Designing a nanobody against a ribbon-helix-helix protein

The target is a ribbon-helix-helix domain-containing protein from Alphaproteobacteria: MTGTIVKRSIEIAGHRTSISLEDAFWAALKDIAAIEGKTLRALIAEIDSSRGGTNLSSAIRLRVLAHYRHP

The starting nanobody, numbered sequentially along its chain: QVQLQQSGGGLVQAGGSLRLSCAASGRDFSTLAMGWFRQAPGKEREFVGGIGSFLSRTTYADSVRGRFTISRDDAKATVYLQMNSLKPEDTAVYYCATRVWSYRGGDDDEELIWGQGTQVTVSS

Folding the sequences together gives this model.
Amino acid sequence: MTGTIVKRSIEIAGHRTSISLEDAFWAALKDIAAIEGKTLRALIAEIDSSRGGTNLSSAIRLRVLAHYRHP
Amino acid sequence: QVQLQQSGGGLVQAGGSLRLSCAASGRDFSTLAMGWFRQAPGKEREFVGGIGSFLSRTTYADSVRGRFTISRDDAKATVYLQMNSLKPEDTAVYYCATRVWSYRGGDDDEELIWGQGTQVTVSS
Repeated sequence: MTGTIVKRSIEIAGHRTSISLEDAFWAALKDIAAIEGKTLRALIAEIDSSRGGTNLSSAIRLRVLAHYRHP
Repeated sequence: QVQLQQSGGGLVQAGGSLRLSCAASGRDFSTLAMGWFRQAPGKEREFVGGIGSFLSRTTYADSVRGRFTISRDDAKATVYLQMNSLKPEDTAVYYCATRVWSYRGGDDDEELIWGQGTQVTVSS
């Protein structure tokens, strides 16, 4: 396990978007999507649409944090 | 490759309980998040709930919250759906599922792997 940020590309609403996350956050995001019955793409699209002024990678980290802070 | 084998199910009176099982093989179960879905006749398959691989976090559809409980036993590579206070509208074929990701030359493919389905019938 490393804290190395990995750049990943994903398509949202017909556009390729770059996401820079540590492996642990990426794995947690996949876990959250699965337990919410969503595809990873759908979960990221929801986060993207509601993030306001926060960059996408930061919004994802905050979503992961919120999920695990609140049972 | 991941394969899912379901067991349990059957006929039960309203108010009764059943426990469904879903055993996984082919990959490390401890890293798999598991989901339960159901499909009533003439309707689309709907999400029932899921359980994560980390801290065993669970999420449930509103229609079953408080009545259904998902648990996992990593040693047996098995996920369970405990269904209590069953209602006739819970009648459906129940499926367990997991997601796998394929890494093919920079391609990020997400694939759902389904169990074979288990009939649950709740009589009034």

All structures and binding effects here are computed rather than measured, and may be mistaken.

Does S56G+Y103E improve the binder's affinity for the target? Yes, predicted affinity improves. Neither position, 56 in CDR2 or 103 in CDR3, touches the target steadily before or after, so the contacts don't explain the gain. Both swaps go into the running best.

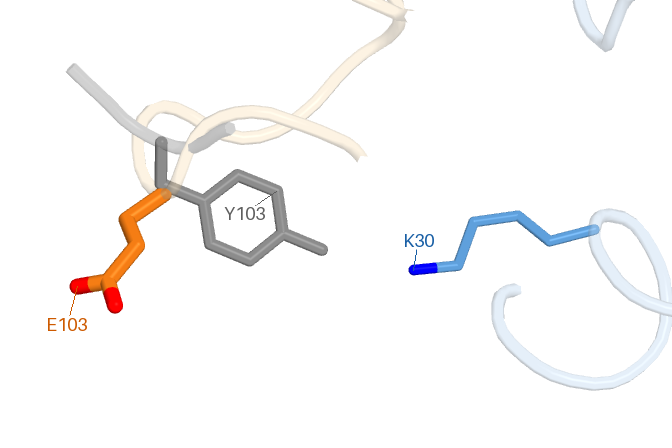
Y103E near target Lys30, with the old side chain in gray, the new one in orange and the target in blue. Dashes in these pictures mark polar contacts in a single prediction; the text follows the consensus of the predictions, so the two can differ.

What does G52N+T59S+G106P do to complex formation? It is predicted to be strongly disfavoured, and no reliable complex emerges. Beforehand, binder Gly52 grazes target Asp31 and Ile35, Thr59 grazes Ile35, and Gly106 lies by the strand residues Arg8 and Ser9. Replacing glycines may crowd the interface or restrict the loops, but no single swap can be blamed.

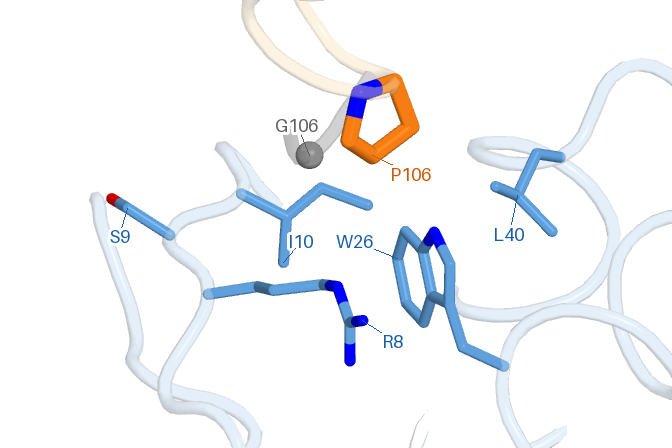
G106P with target Arg8, Ser9, Ile10, Trp26 and Leu40.

On a budget that covers only better binders, does G52N+S53A+D108T qualify? It doesn't; predicted binding falls sharply, again without a trustworthy docking. Alanine lacks the hydroxyl that binder Ser53 offers target Asp31, and threonine removes a negative charge near target Arg16. Asn52 appears in both collapsed designs, which makes it a suspect, though it is never tried alone.

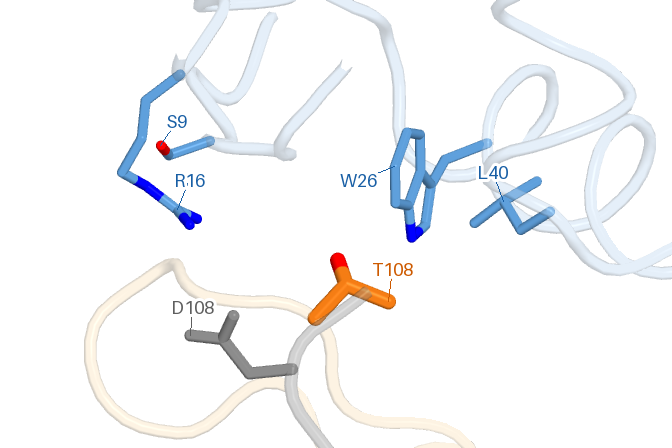
D108T with target Ser9, Arg16, Trp26 and Leu40.

Can T59N raise affinity? Yes, the modelled affinity rises. In CDR2, threonine only brushes the target's helical Ile35, whereas asparagine rests against it and hydrogen-bonds to its backbone. The amide probably reaches a partner that the shorter hydroxyl cannot. Asn59 joins the running best.

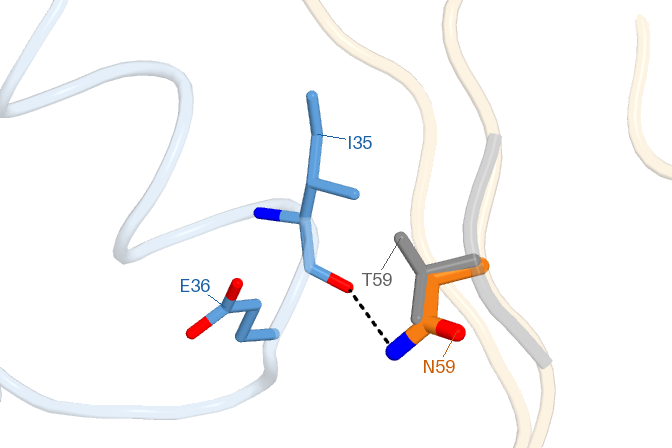
T59N beside target Ile35 and Glu36.

How does complex formation respond to L32N+L55I? It is predicted to be disfavoured. Binder position 32, in CDR1, has no lasting contact either way, and Ile55 leans on target Tyr68 just as leucine does. Nearby, binder Arg57 trades its packing against Tyr68 for Ile35 and His67. That rearrangement or a less settled CDR1 could be the cost.

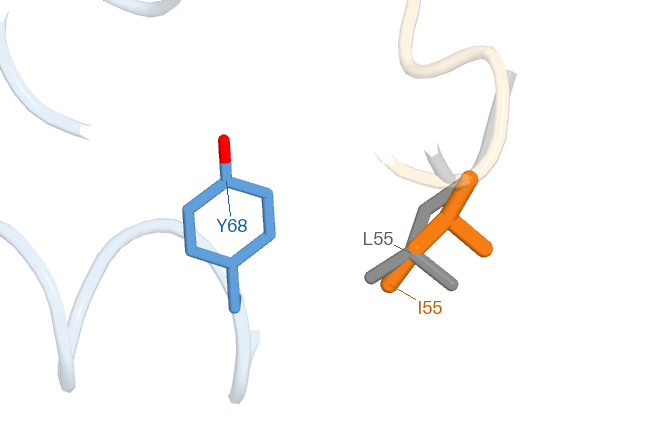
L55I beside target Tyr68.

Is N59T+R104S+E110S worth paying for? It isn't; computed binding goes far down. Threonine gives up the hydrogen bond to target Ile35, and Ser104 loses a faint contact with target Arg8. Binder Glu110 lies against target Thr39 and Leu40 and bonds to the Leu40 backbone, which the shorter serine fails to do. Both CDR2 and CDR3 appear to lose a foothold.

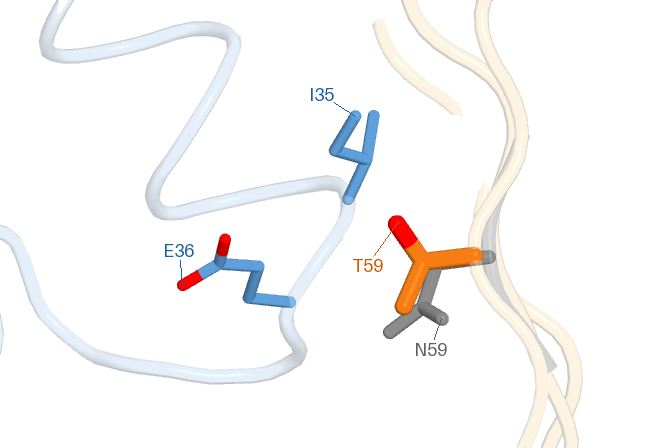
N59T beside target Ile35 and Glu36.

Could you tell me whether G50S+L55T+E110D improves affinity? No, predicted affinity drops steeply, leaving no credible complex to inspect. Serine adds a side chain where binder Gly50 skims target Ala34 and Ile35, threonine offers Tyr68 less hydrophobic surface, and aspartate shortens the reach toward Leu40. Any of these might matter.

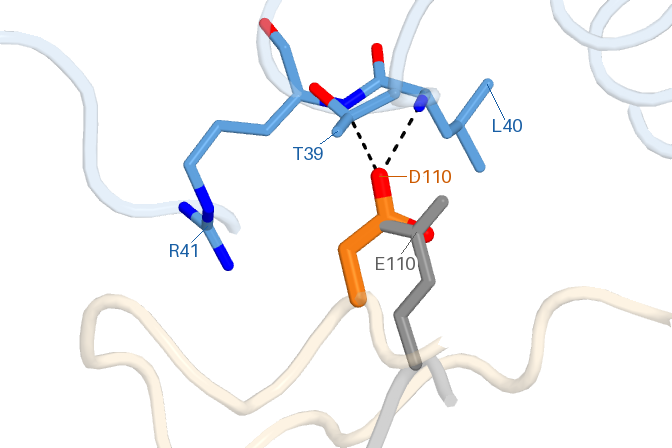
E110D with target Thr39, Leu40 and Arg41.

What should we expect of F54Y+R57Q? Complex formation is predicted to be disfavoured. Binder Arg57 hydrogen-bonds to the backbone of target His67, Tyr68 and His70, while glutamine settles against Ile35 instead. Tyr54 gains a backbone bond to target Asp31 but loses phenylalanine's contact with Tyr68. CDR2 seems to loosen its hold on the target's C-terminal end without enough in return.

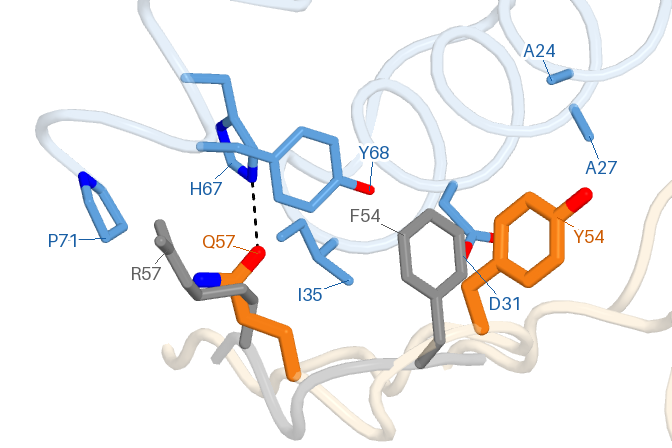
F54Y+R57Q with target residues including Asp31, Ile35, His67 and Tyr68.

Does M34S earn a place in the budget? It doesn't; predicted binding goes down. Neither side chain at this CDR1 position contacts the target steadily, and elsewhere binder Arg57 and Arg99 actually gain contacts, with target His67 and Ala34. This methionine usually points into a nanobody's core, so serine may leave the loops less well supported.

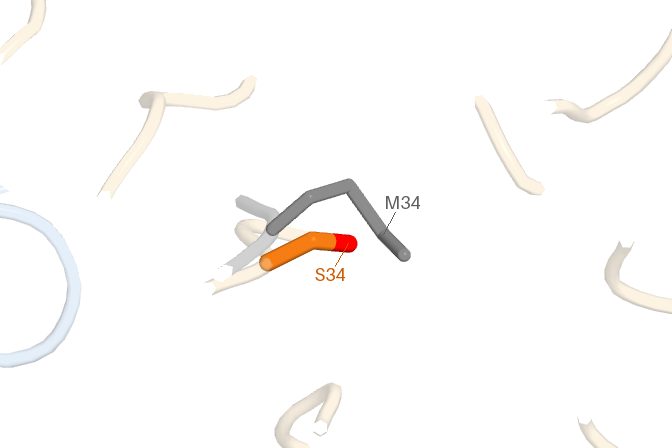
M34S, with no target residue close enough to draw.

Is affinity any higher with L55I+R57G+R99Y? Yes, it is predicted to improve. In CDR3, Tyr99 keeps arginine's hydrogen bond to the backbone of target Lys38, adds one to the Ala33 backbone, and spreads over Ala33, Ala34, Lys38 and Thr39. An aromatic ring plausibly suits this shallow end of a helix. Ile55 stays against target Tyr68 and gains a backbone bond to Asp31, while Gly57 gives up arginine's bonds to the C-terminal end.

The binder also shifts on the target. Its Phe54 moves from Tyr68 to Ala24 and Ala27, its Phe47 gains contact with Ile35, and its Trp101 leaves Lys30. The credit can't be divided among the swaps, and all three enter the running best.

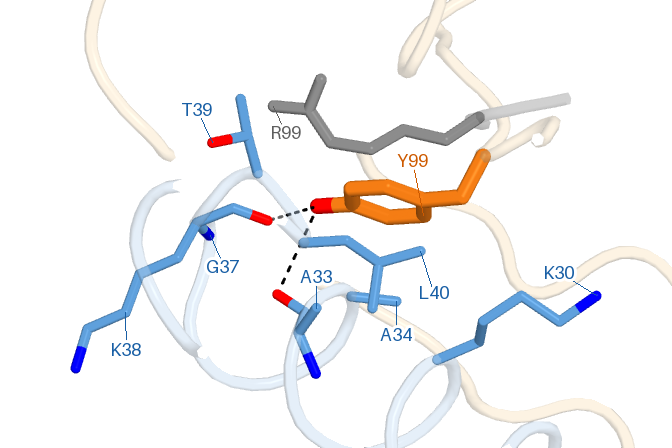
R99Y with target residues including Ala33, Ala34, Lys38 and Thr39.

Will S53R+I55L favour the complex? It is predicted to disfavour it heavily. Both CDR2 positions keep their backbone bonds to target Asp31, and Leu55 still meets Tyr68, so the contacts leave the loss unexplained. An arginine beside an aspartate looks attractive, but no salt bridge appears.

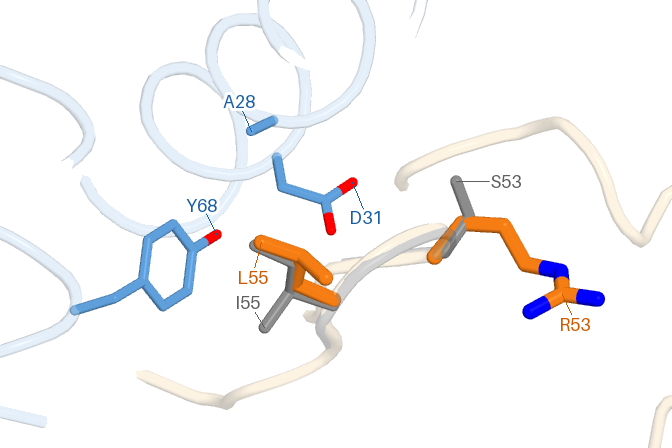
S53R+I55L with target Ala28, Asp31 and Tyr68.

If only gains get funded, does G106A+D109K qualify? It doesn't; predicted binding is about flat. In CDR3, Ala106 loses a glancing contact with target Arg16, and Lys109 gives up aspartate's salt bridge with target Arg41. That bridge seems dispensable, perhaps because exposed charge pairs compete with water.

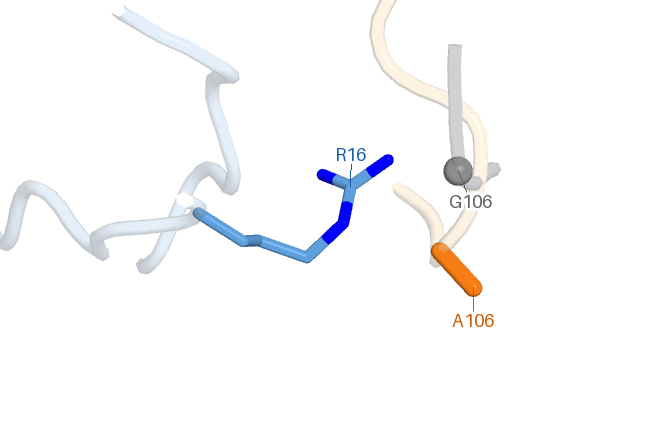
G106A near target Arg16.

Does N59F+W101I+D108M strengthen affinity? No, the predicted drop is large, and the model finds no convincing way to dock. Phenylalanine cannot make Asn59's side-chain bond to target Ile35, and methionine cannot keep Asp108's salt bridge with target Arg16. Isoleucine is also much smaller than Trp101, which covers the target's hydrophobic Ile10, Trp26 and Leu40. Their separate costs are unknown.

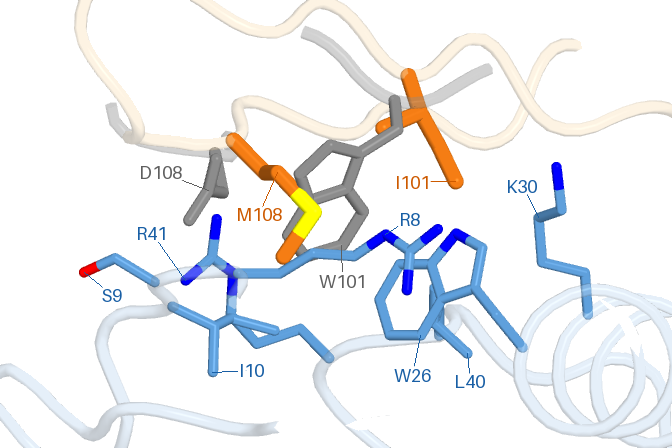
W101I+D108M with target residues including Ile10, Trp26 and Leu40.

What is the forecast for S53Y? It is predicted to leave complex formation essentially unaffected. Tyrosine keeps the binder's backbone bond to target Asp31 and lays its ring against Ala27 and Lys30. There is apparently room for bulk here, but extra contact brings no clear reward, and serine stays.

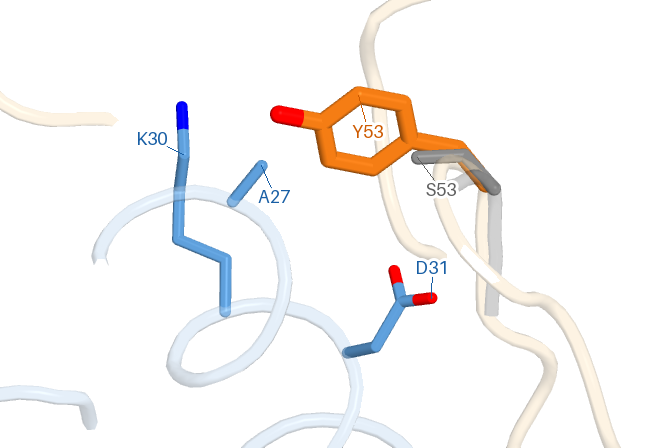
S53Y with target Ala27, Lys30 and Asp31.

Would I51V+Y99W justify the expense? It wouldn't; computed binding is roughly level. Binder Val51 skims target Ala34 and Ile35 as isoleucine does. Trp99 still covers Ala33 and Ala34 and bonds to the Lys38 backbone, but loses the Ala33 bond and the packing against Lys38 and Thr39. Another aromatic ring seems tolerable in this combination.

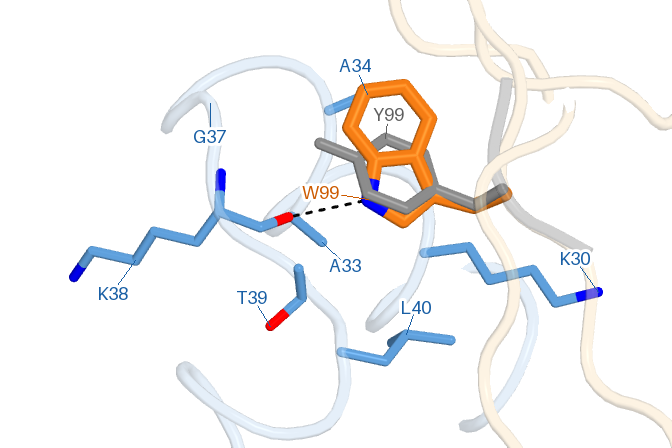
Y99W with target residues including Ala33, Ala34, Lys38 and Thr39.

Does G50S improve affinity? No, predicted affinity plunges, and no dependable complex forms. Binder Gly50 faces target Ala34 and Ile35, and its value probably lies in leaving space for that helix. This swap alone could account for the earlier collapse of G50S+L55T+E110D.

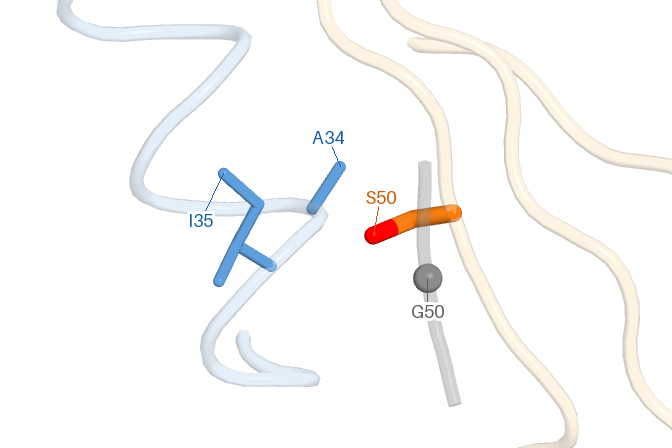
G50S beside target Ala34 and Ile35.

How does the complex fare with T31W+S53K+Y99W? Its formation is predicted to be disfavoured. Binder Trp31 loses threonine's light touch on target Lys30, and Lys53 keeps only the backbone bond to Asp31. Trp99 covers Ala34, Lys38 and Thr39 without tyrosine's hydrogen bonds. Binder Ile55 gains target Ala28 and His67, but Phe47 loses Ile35. Since Trp99 is tolerated earlier, the other swaps or their combination may be responsible.

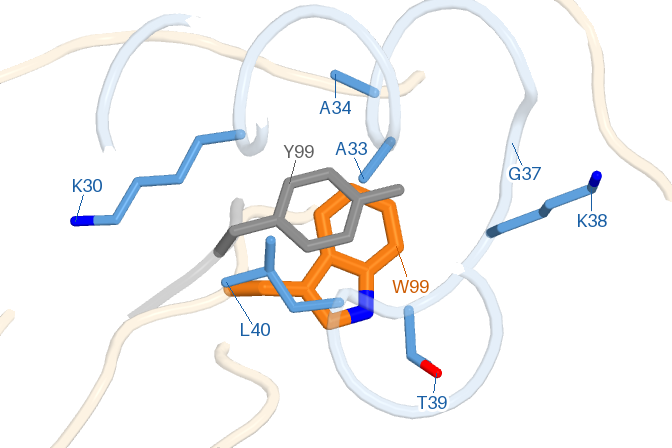
Y99W with target residues including Ala34, Lys38 and Thr39.

The best design overall carries L55I+S56G+R57G+T59N+R99Y+Y103E. It is predicted to bind far better than the start, with moderate confidence in the modelled interface.

Its sequence is: QVQLQQSGGGLVQAGGSLRLSCAASGRDFSTLAMGWFRQAPGKEREFVGGIGSFIGGTNYADSVRGRFTISRDDAKATVYLQMNSLKPEDTAVYYCATYVWSERGGDDDEELIWGQGTQVTVSS

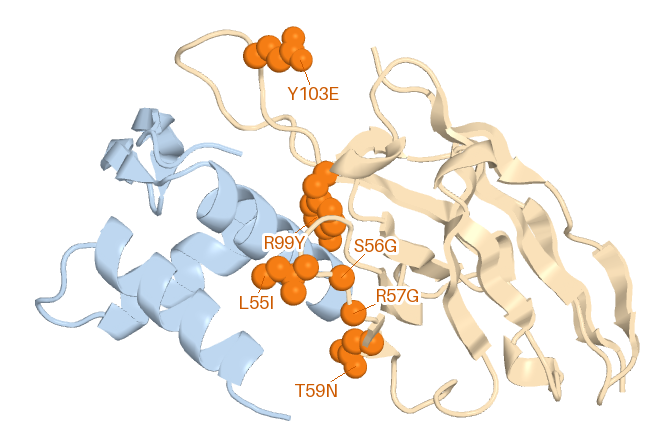
The final complex, with the target in pale blue, the binder in pale orange and the changed side chains as orange spheres.

The predictions favor a binder that hugs the target helix from Ala24 to Glu36 and the loop after it. Binder residues 53 to 56 hold target Asp31 through their backbone, while Phe54 covers Met1, Ala24, Ala27 and Ala28, and Ile55 meets Tyr68. Around target Ile35, the preference is for framework Phe47, an amide at binder position 59 and glycine at 50, and probably at 52 too.

In CDR3, the models favor an aromatic at 99 over the end of that helix, and keep Trp101 against target Ile10, Trp26 and Leu40, with Leu112 against Thr39. Acidic side chains meet the target's arginines: Asp108 pairs with Arg16, and Asp109 and Glu111 with Arg41, although Asp109 looks replaceable.

The clearest predicted liabilities are adding even a small side chain at binder position 50 and swapping Met34 for serine. Arginine or lysine at 53, and shorter side chains at 101 or 110, appear only in designs that fare worse, but always alongside other swaps, so the case against them is less certain.